The target is a DUF3168 domain-containing protein from Nocardia. The site is a face of beta strands bordered by loops, presenting a mixture of aromatic, aliphatic, polar and charged side chains.

The target sequence: MVELVVFPDAESIVVSYLSAQLAVRGDKALVTRVIPDSPPSRMVRVKGFWGSDRGLVLASRLITVQCADVTPSGAADLAELCFAILRAARHDPTVPAIQGVDSVDAVTLDRSALRLPEPTPARPNYQFTVSLTLRGKPR

The starting binder, a helical minibinder of 93 residues: HVLEDFVKKMKEAIDNGDKQEIIKIAVNVLKDNPDDEEIKEAMKKLVDKMLKKFSKRTVKVILAQIYFYLSNYKEGVFDDFMKELQNKVENHN

Nothing here is measured in a lab: the structures are predictions, and each effect is judged from the computed interface. Every variant makes substitutions in the working design, the best binder so far, and is compared with it.

What does K60L do in binder helix 4, where Lys60 only grazes the target's Phe49 and Leu62? It is expected to help, and it enters the working design. Leu60 brushes the same pair just as lightly, so the contacts do not explain the gain. Leucine may simply suit the edge of a hydrophobic patch better than a charged side chain.

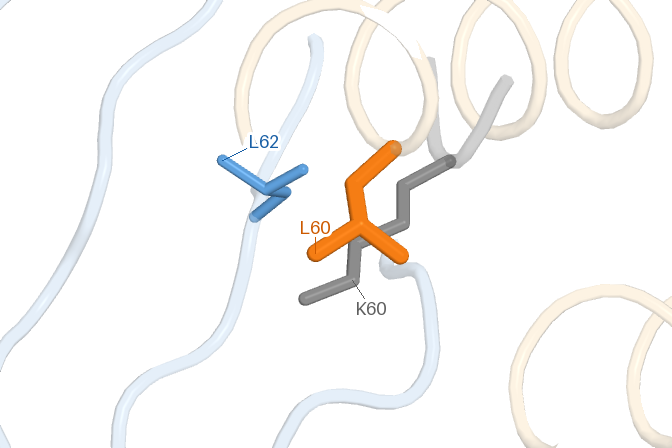
K60L near the target's Leu62, with the old side chain in gray, the new one in orange and target residues in blue. Only one of the repeated predictions is pictured each time, with dashes for its possible hydrogen bonds; some don't hold up in repeat predictions, and the text doesn't count them.

How do Y69I, S71Y and M82E fare together? The binder's Tyr69 lies against the target's Leu109, Leu114 and Leu116 and hydrogen-bonds to Gln127, while Ser71 and Met82 meet the target's Lys47 and Phe49, respectively. The variant is expected to hurt badly and is dropped. Ile69 reaches only the target's Gln127, Tyr71 rests on its Arg45, and Glu82 scarcely meets its Phe49. Losing hydrophobic packing in two places is a likely cause, though no substitution can be singled out.

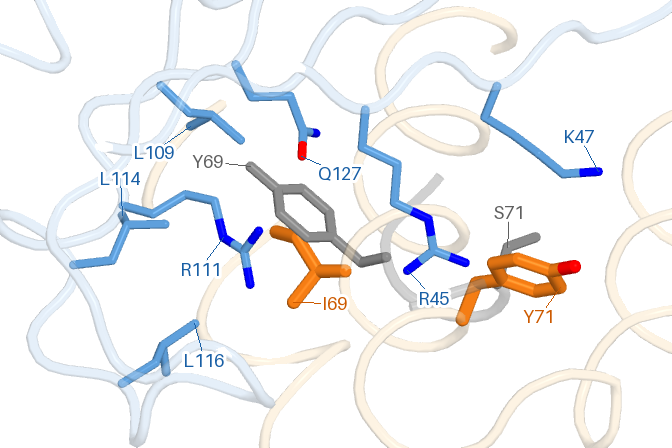
Y69I and S71Y with the target's Arg45, Lys47, Leu109, Leu114, Leu116 and Gln127.

The binder's Ala64 sits against the target's Phe49 and Leu62, so what follows when A64G removes its methyl group? This is expected to hurt, and alanine stays. Gly64 makes only faint contact with the target's Phe49 and Thr64. The methyl probably fills a small hydrophobic space, and glycine may also loosen the helix.

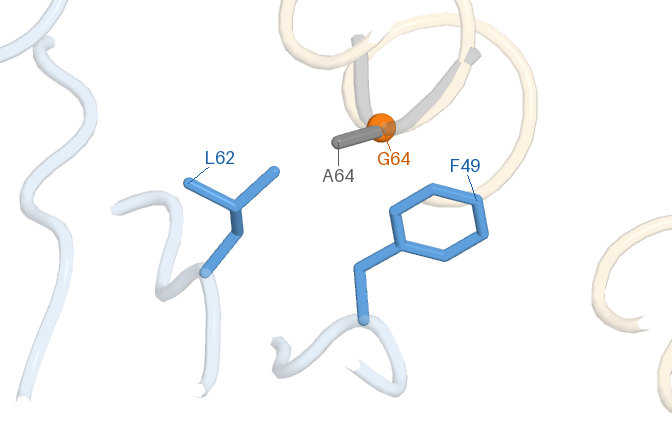
A64G beside the target's Phe49 and Leu62.

What about A64Q, with Q65N and S71D? Besides the Ala64 packing, this involves binder Gln65, hydrogen-bonded to the target's Gln127 and Thr129, and binder Ser71, against its Lys47. The combination is expected to hurt greatly. Yet Gln64 hydrogen-bonds to the target's Thr64 and the backbone of its Lys47 and Phe49, Asn65 keeps the bond to its Gln127, and Asp71 forms salt bridges with its Arg45 and Lys47. Meanwhile, binder Glu75 loses its own bridge to that lysine. The new bonds may not repay the cost of stripping water from polar groups.

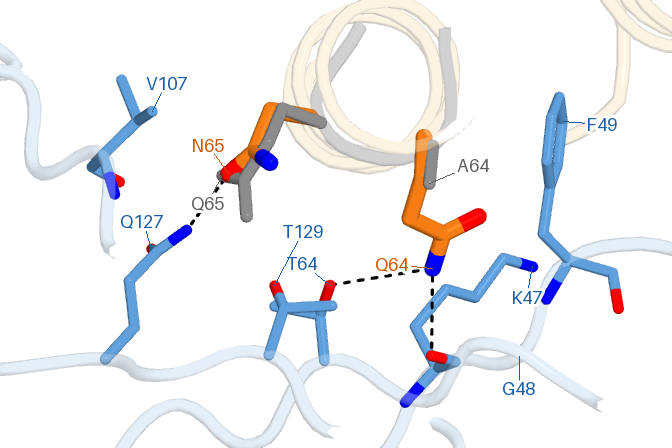
A64Q and Q65N with the target's Lys47, Phe49, Thr64, Gln127 and Thr129.

What comes of rearranging charges with D32N, Q65E and N72D? Binder Asp32 forms a salt bridge with the target's Arg115, while binder Gln65 and Asn72 hydrogen-bond to the target, the first at Gln127 and Thr129, the second at Arg45. Little change is expected, and the working design stands. Asn32 has no lasting contact, Glu65 keeps both bonds and touches the target's Val107, and Asp72 pairs with its Arg45. One salt bridge gained may offset one lost.

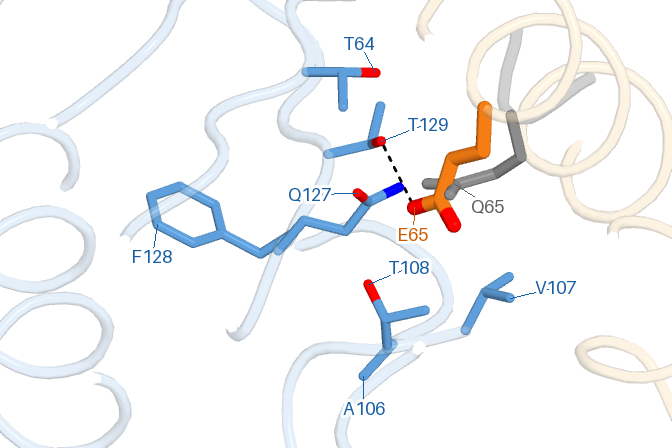
Q65E among the target's Thr64, Val107, Gln127 and Thr129.

Where do N28L, R57M and E90D lead? All three original residues hydrogen-bond to the target: Asn28 to the Ala113 backbone, while also touching Leu114, Arg57 to the Ser103 backbone, and Glu90 to Ser52. The set is expected to help, and all three are carried forward. The binder shifts, placing Leu28 on the target's Pro117 and Met57 on its Val107, while Asp90 keeps the serine bond. Binder Ile23 and Val61 also gain packing, on the target's Leu114 and Val107. Broader hydrophobic contact plausibly explains the shared gain.

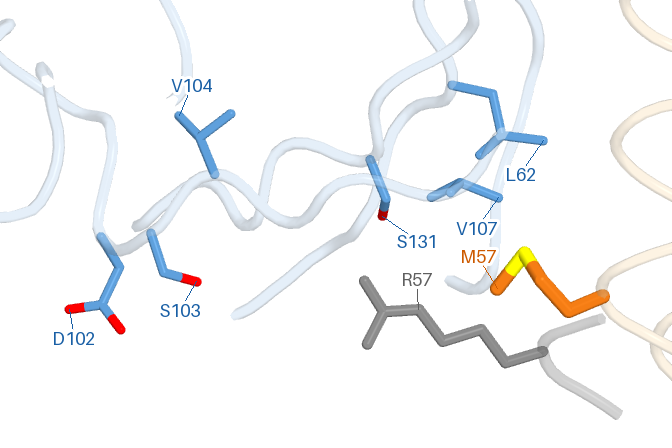
R57M with the target's Leu62, Ser103, Val104 and Val107.

What happens to helix 4 with A64F, Y67L and S71T? Binder Ala64 touches the target's Phe49 and Leu62, binder Tyr67 spans target Lys47, Phe49 and Trp50, and Ser71 meets that same lysine. These substitutions are expected to hurt severely. The binder can no longer be placed with confidence, so there are no reliable new contacts to interpret. Crowding at position 64 and loss of the tyrosine ring are both possible causes.

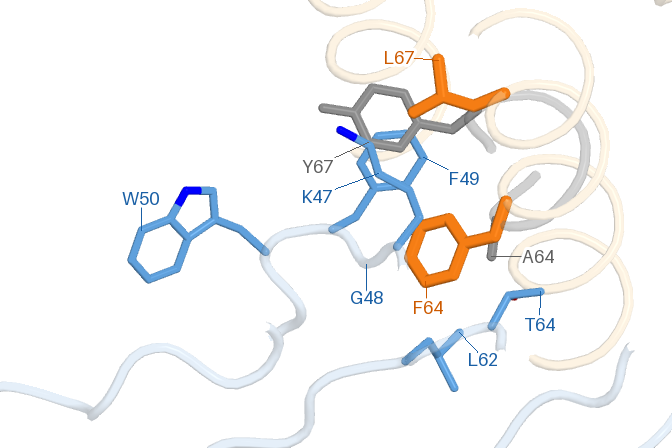
A64F and Y67L with the target's Lys47, Phe49, Trp50 and Leu62.

In binder helix 5, Lys83 lies against the target's Trp50, so how does K83I fare? It is expected to hurt a great deal. Ile83 still meets the tryptophan, although binder Asp90 loses its hydrogen bond to the target's Ser52. The contacts hardly account for so large an effect. Perhaps a long, positively charged side chain suits the aromatic ring, and the helix, better than a beta-branched one.

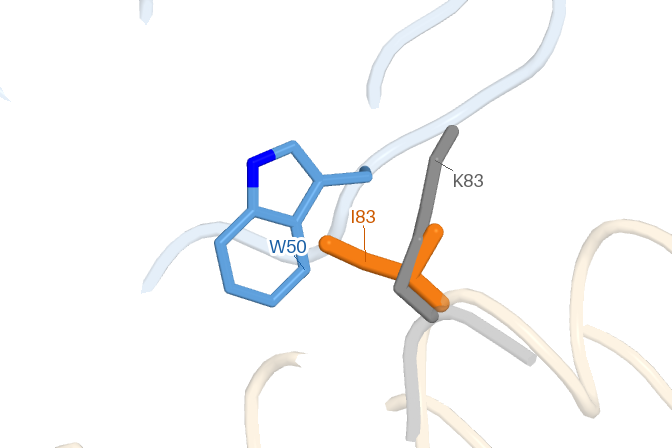
K83I beside the target's Trp50.

What if Q86N shortens binder Gln86, which contacts the target's Phe49 and Trp50 and hydrogen-bonds to its Gly51 backbone? The substitution is expected to be neutral and is not kept. Asn86 preserves all these interactions, which suggests that the extra length is unnecessary.

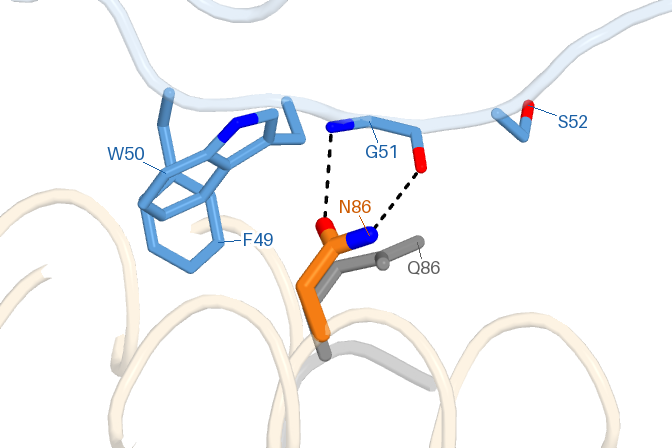
Q86N with the target's Phe49, Trp50, Gly51 and Ser52.

And if Q86A replaces that same glutamine, alongside K19V and Q20K in helix 2? Binder Lys19 has no consistent target contact, and Gln20 only skims the target's Ser112 and Leu114. This is expected neither to help nor to hurt, so the working design stays. Val19 grazes the target's Leu109, Lys20 settles against its Asp110 and Leu114, and Ala86 retains only the contact with its Phe49. Gains on one helix may balance losses on the other, or both may matter little.

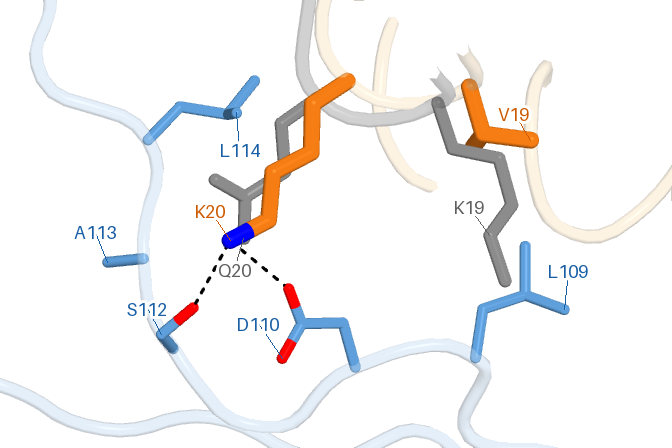
Q20K and K19V near the target's Leu109, Asp110, Ser112 and Leu114.

How does the interface respond to the aromatic substitutions I23F, M57F and Y73W? Binder Ile23 and Met57 rest on the target's Leu114 and Val107, and Tyr73 just reaches its Leu116. The variant is expected to hurt markedly. Phe23 meets the target's Leu109, Leu114 and Leu116, Phe57 moves to its Leu62 and Ser131, and Trp73 finds no stable partner. Binder Tyr69 gains a backbone bond to the target's Pro117 but loses Leu114 packing and its hold on Gln127, so the added bulk may displace it.

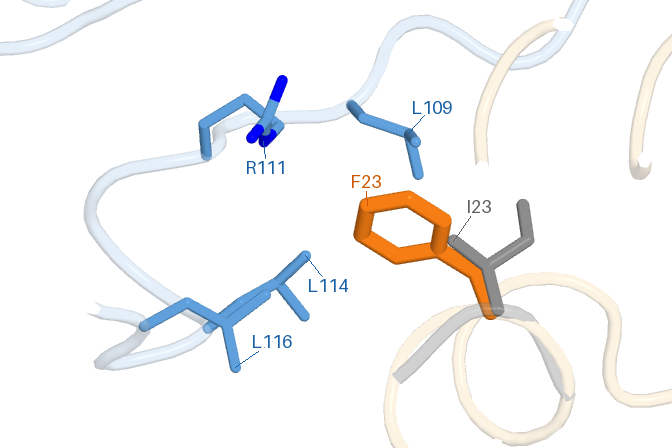
I23F with the target's Leu109, Arg111, Leu114 and Leu116, the old binder superimposed on the new pose.

What should we expect from L63V, F68H and Y69F? Binder Leu63 touches target Phe49, binder Phe68 covers target Arg45, Lys47, Thr64 and Gln66, and binder Tyr69 contacts target Leu114, Leu116 and Gln127, hydrogen-bonding to the first and last. Together they are expected to hurt heavily. In a shifted pose, Val63 nearly loses contact, His68 hydrogen-bonds to the target's Gly48 backbone and Thr64, and Phe69 packs widely but has no hydroxyl to bond with. Binder residues 23, 28 and 57 lose their earlier packing, suggesting that the whole interface is disturbed.

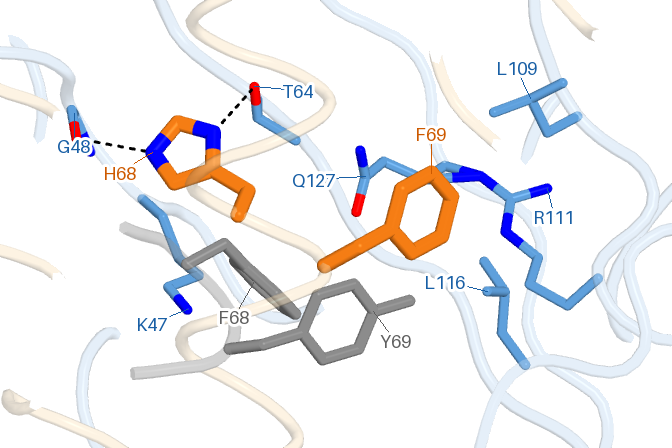
F68H and Y69F with the target's Lys47, Gly48, Thr64, Leu109, Leu116 and Gln127.

What does L63I do alone, exchanging the leucine against the target's Phe49 for its isomer? It is expected to hurt sharply. Ile63 still touches that ring, but binder Met82 no longer does, and Asp90 loses its bond to the target's Ser52. Branching close to the backbone may alter how helix 5 sits beside helix 4.

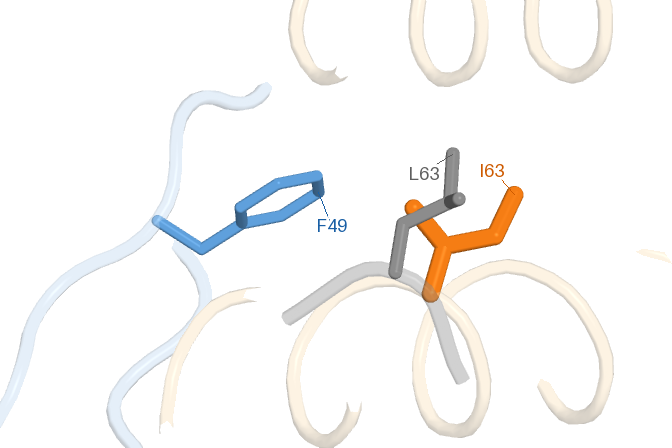
L63I beside the target's Phe49.

How about K24I, where binder Lys24 leans on the target's Leu114? No appreciable change is expected, and lysine remains. Ile24 contacts the target's Arg115 and Leu116 instead, apparently an even trade along the same loop.

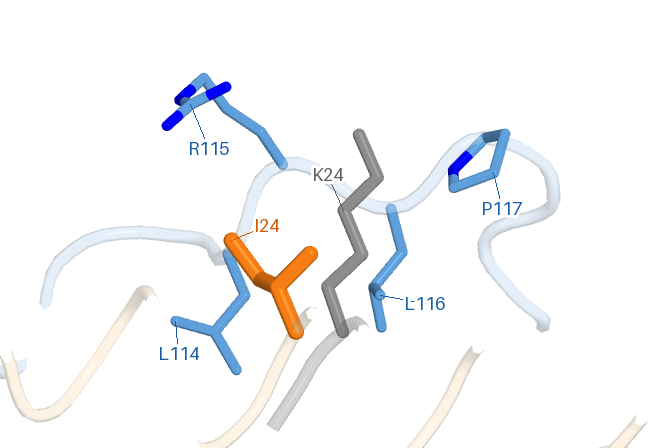
K24I with the target's Leu114, Arg115, Leu116 and Pro117.

What is the effect of S71Q, which lengthens the binder side chain next to the target's Lys47? It is expected to hurt. Gln71 touches the same lysine, so the contacts offer no clear explanation. A larger residue may be awkward beside the target's long basic side chains.

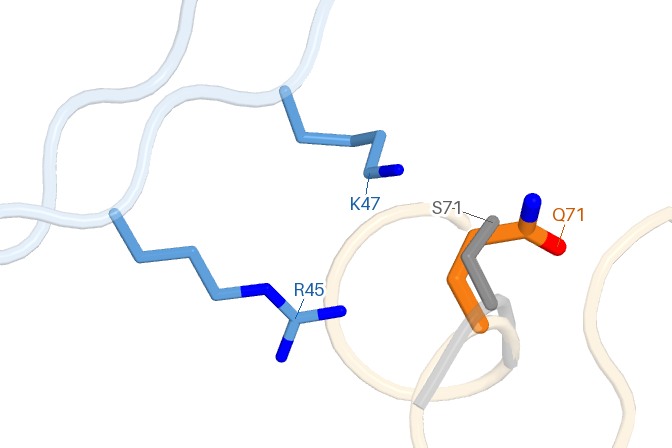
S71Q near the target's Arg45 and Lys47.

What if Q20H and D90T accompany S71Q? Binder Gln20 lightly contacts the target's Ser112 and Leu114, Asp90 hydrogen-bonds to its Ser52, and Ser71 adjoins its Lys47. The trio is expected to hurt badly. Only glancing contacts remain at these positions: His20 with the target's Asp110 and Leu114, Gln71 with its Arg45, and Thr90 with its Ser52. The lost hydrogen bond may add to the cost of S71Q, though histidine could also contribute.

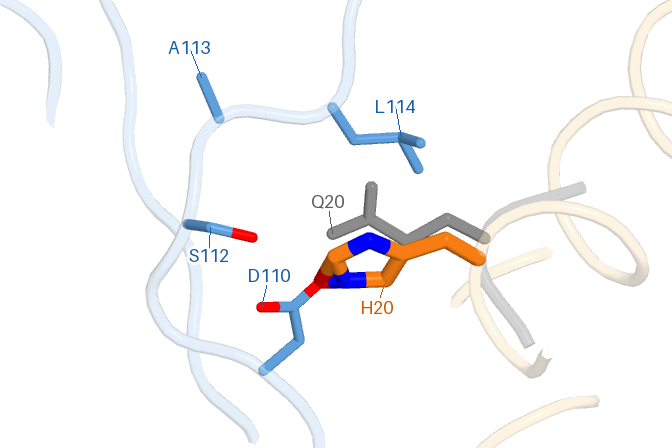
Q20H with the target's Asp110, Ser112, Ala113 and Leu114.

How do Q20K and Q86A fare with Q65N? Of these three binder glutamines, Gln20 skims target Ser112 and Leu114, Gln65 bonds to target Gln127 and Thr129, and Gln86 contacts target Phe49, Trp50 and Gly51. The variant is expected to help and becomes the working design. Lys20 lies against the target's Asp110 and Leu114, Asn65 bonds to its Gln127, and Ala86 touches its Phe49. Binder Lys19 and Val61 both gain packing on the target's Leu109, a plausible source of the benefit. Since Q20K and Q86A are neutral with K19V, the difference could lie in Asn65, in keeping Lys19, or in both.

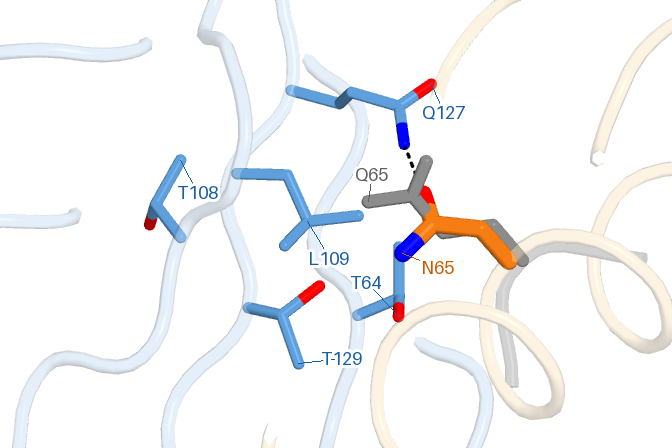
Q65N with the target's Thr64, Leu109, Gln127 and Thr129.

This design is the best overall. It carries Q20K, N28L, R57M, K60L, Q65N, Q86A and E90D, and its confidently modelled interface is predicted to be far better than the starting one.

Its sequence: HVLEDFVKKMKEAIDNGDKKEIIKIAVLVLKDNPDDEEIKEAMKKLVDKMLKKFSKMTVLVILANIYFYLSNYKEGVFDDFMKELANKVDNHN

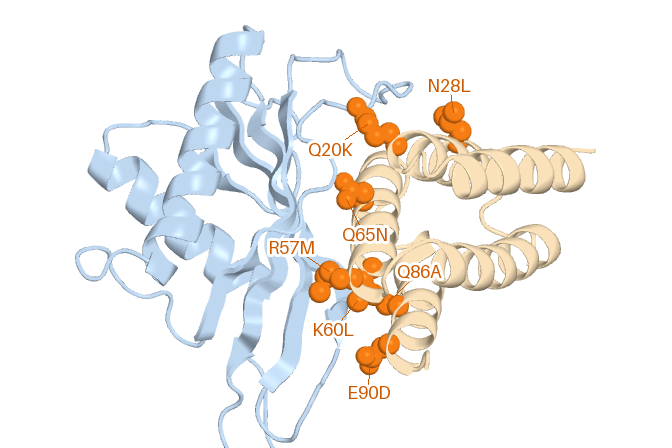
The whole final complex, with the target in pale blue, the binder in pale orange and side chains that differ from the start as orange spheres.

What, then, does this target want? The predictions favor a helix laid across its strands, with binder Leu63, Ala64 and Tyr67 around the target's Phe49, Phe68 against its Arg45, Lys47, Thr64 and Gln66, and Tyr69 linking its leucine-rich loop to Gln127. Polar support comes from binder Asn65, Asn72 and Glu75, paired with the target's Gln127, Arg45 and Lys47. On helix 5, Met82 and Lys83 cover the target's Phe49 and Trp50, while position 86 tolerates shorter side chains. Around this core, leucine is favored at binder position 60 and, on evidence from combined substitutions, hydrophobic residues at 28 and 57 and lysines at 19 and 20.

The predictions argue against isoleucine at binder positions 63 and 83, glycine at 64 and glutamine at 71. They also disfavor combinations that enlarge Ala64 or replace the aromatics at 67 to 69, even when new hydrogen bonds or salt bridges appear.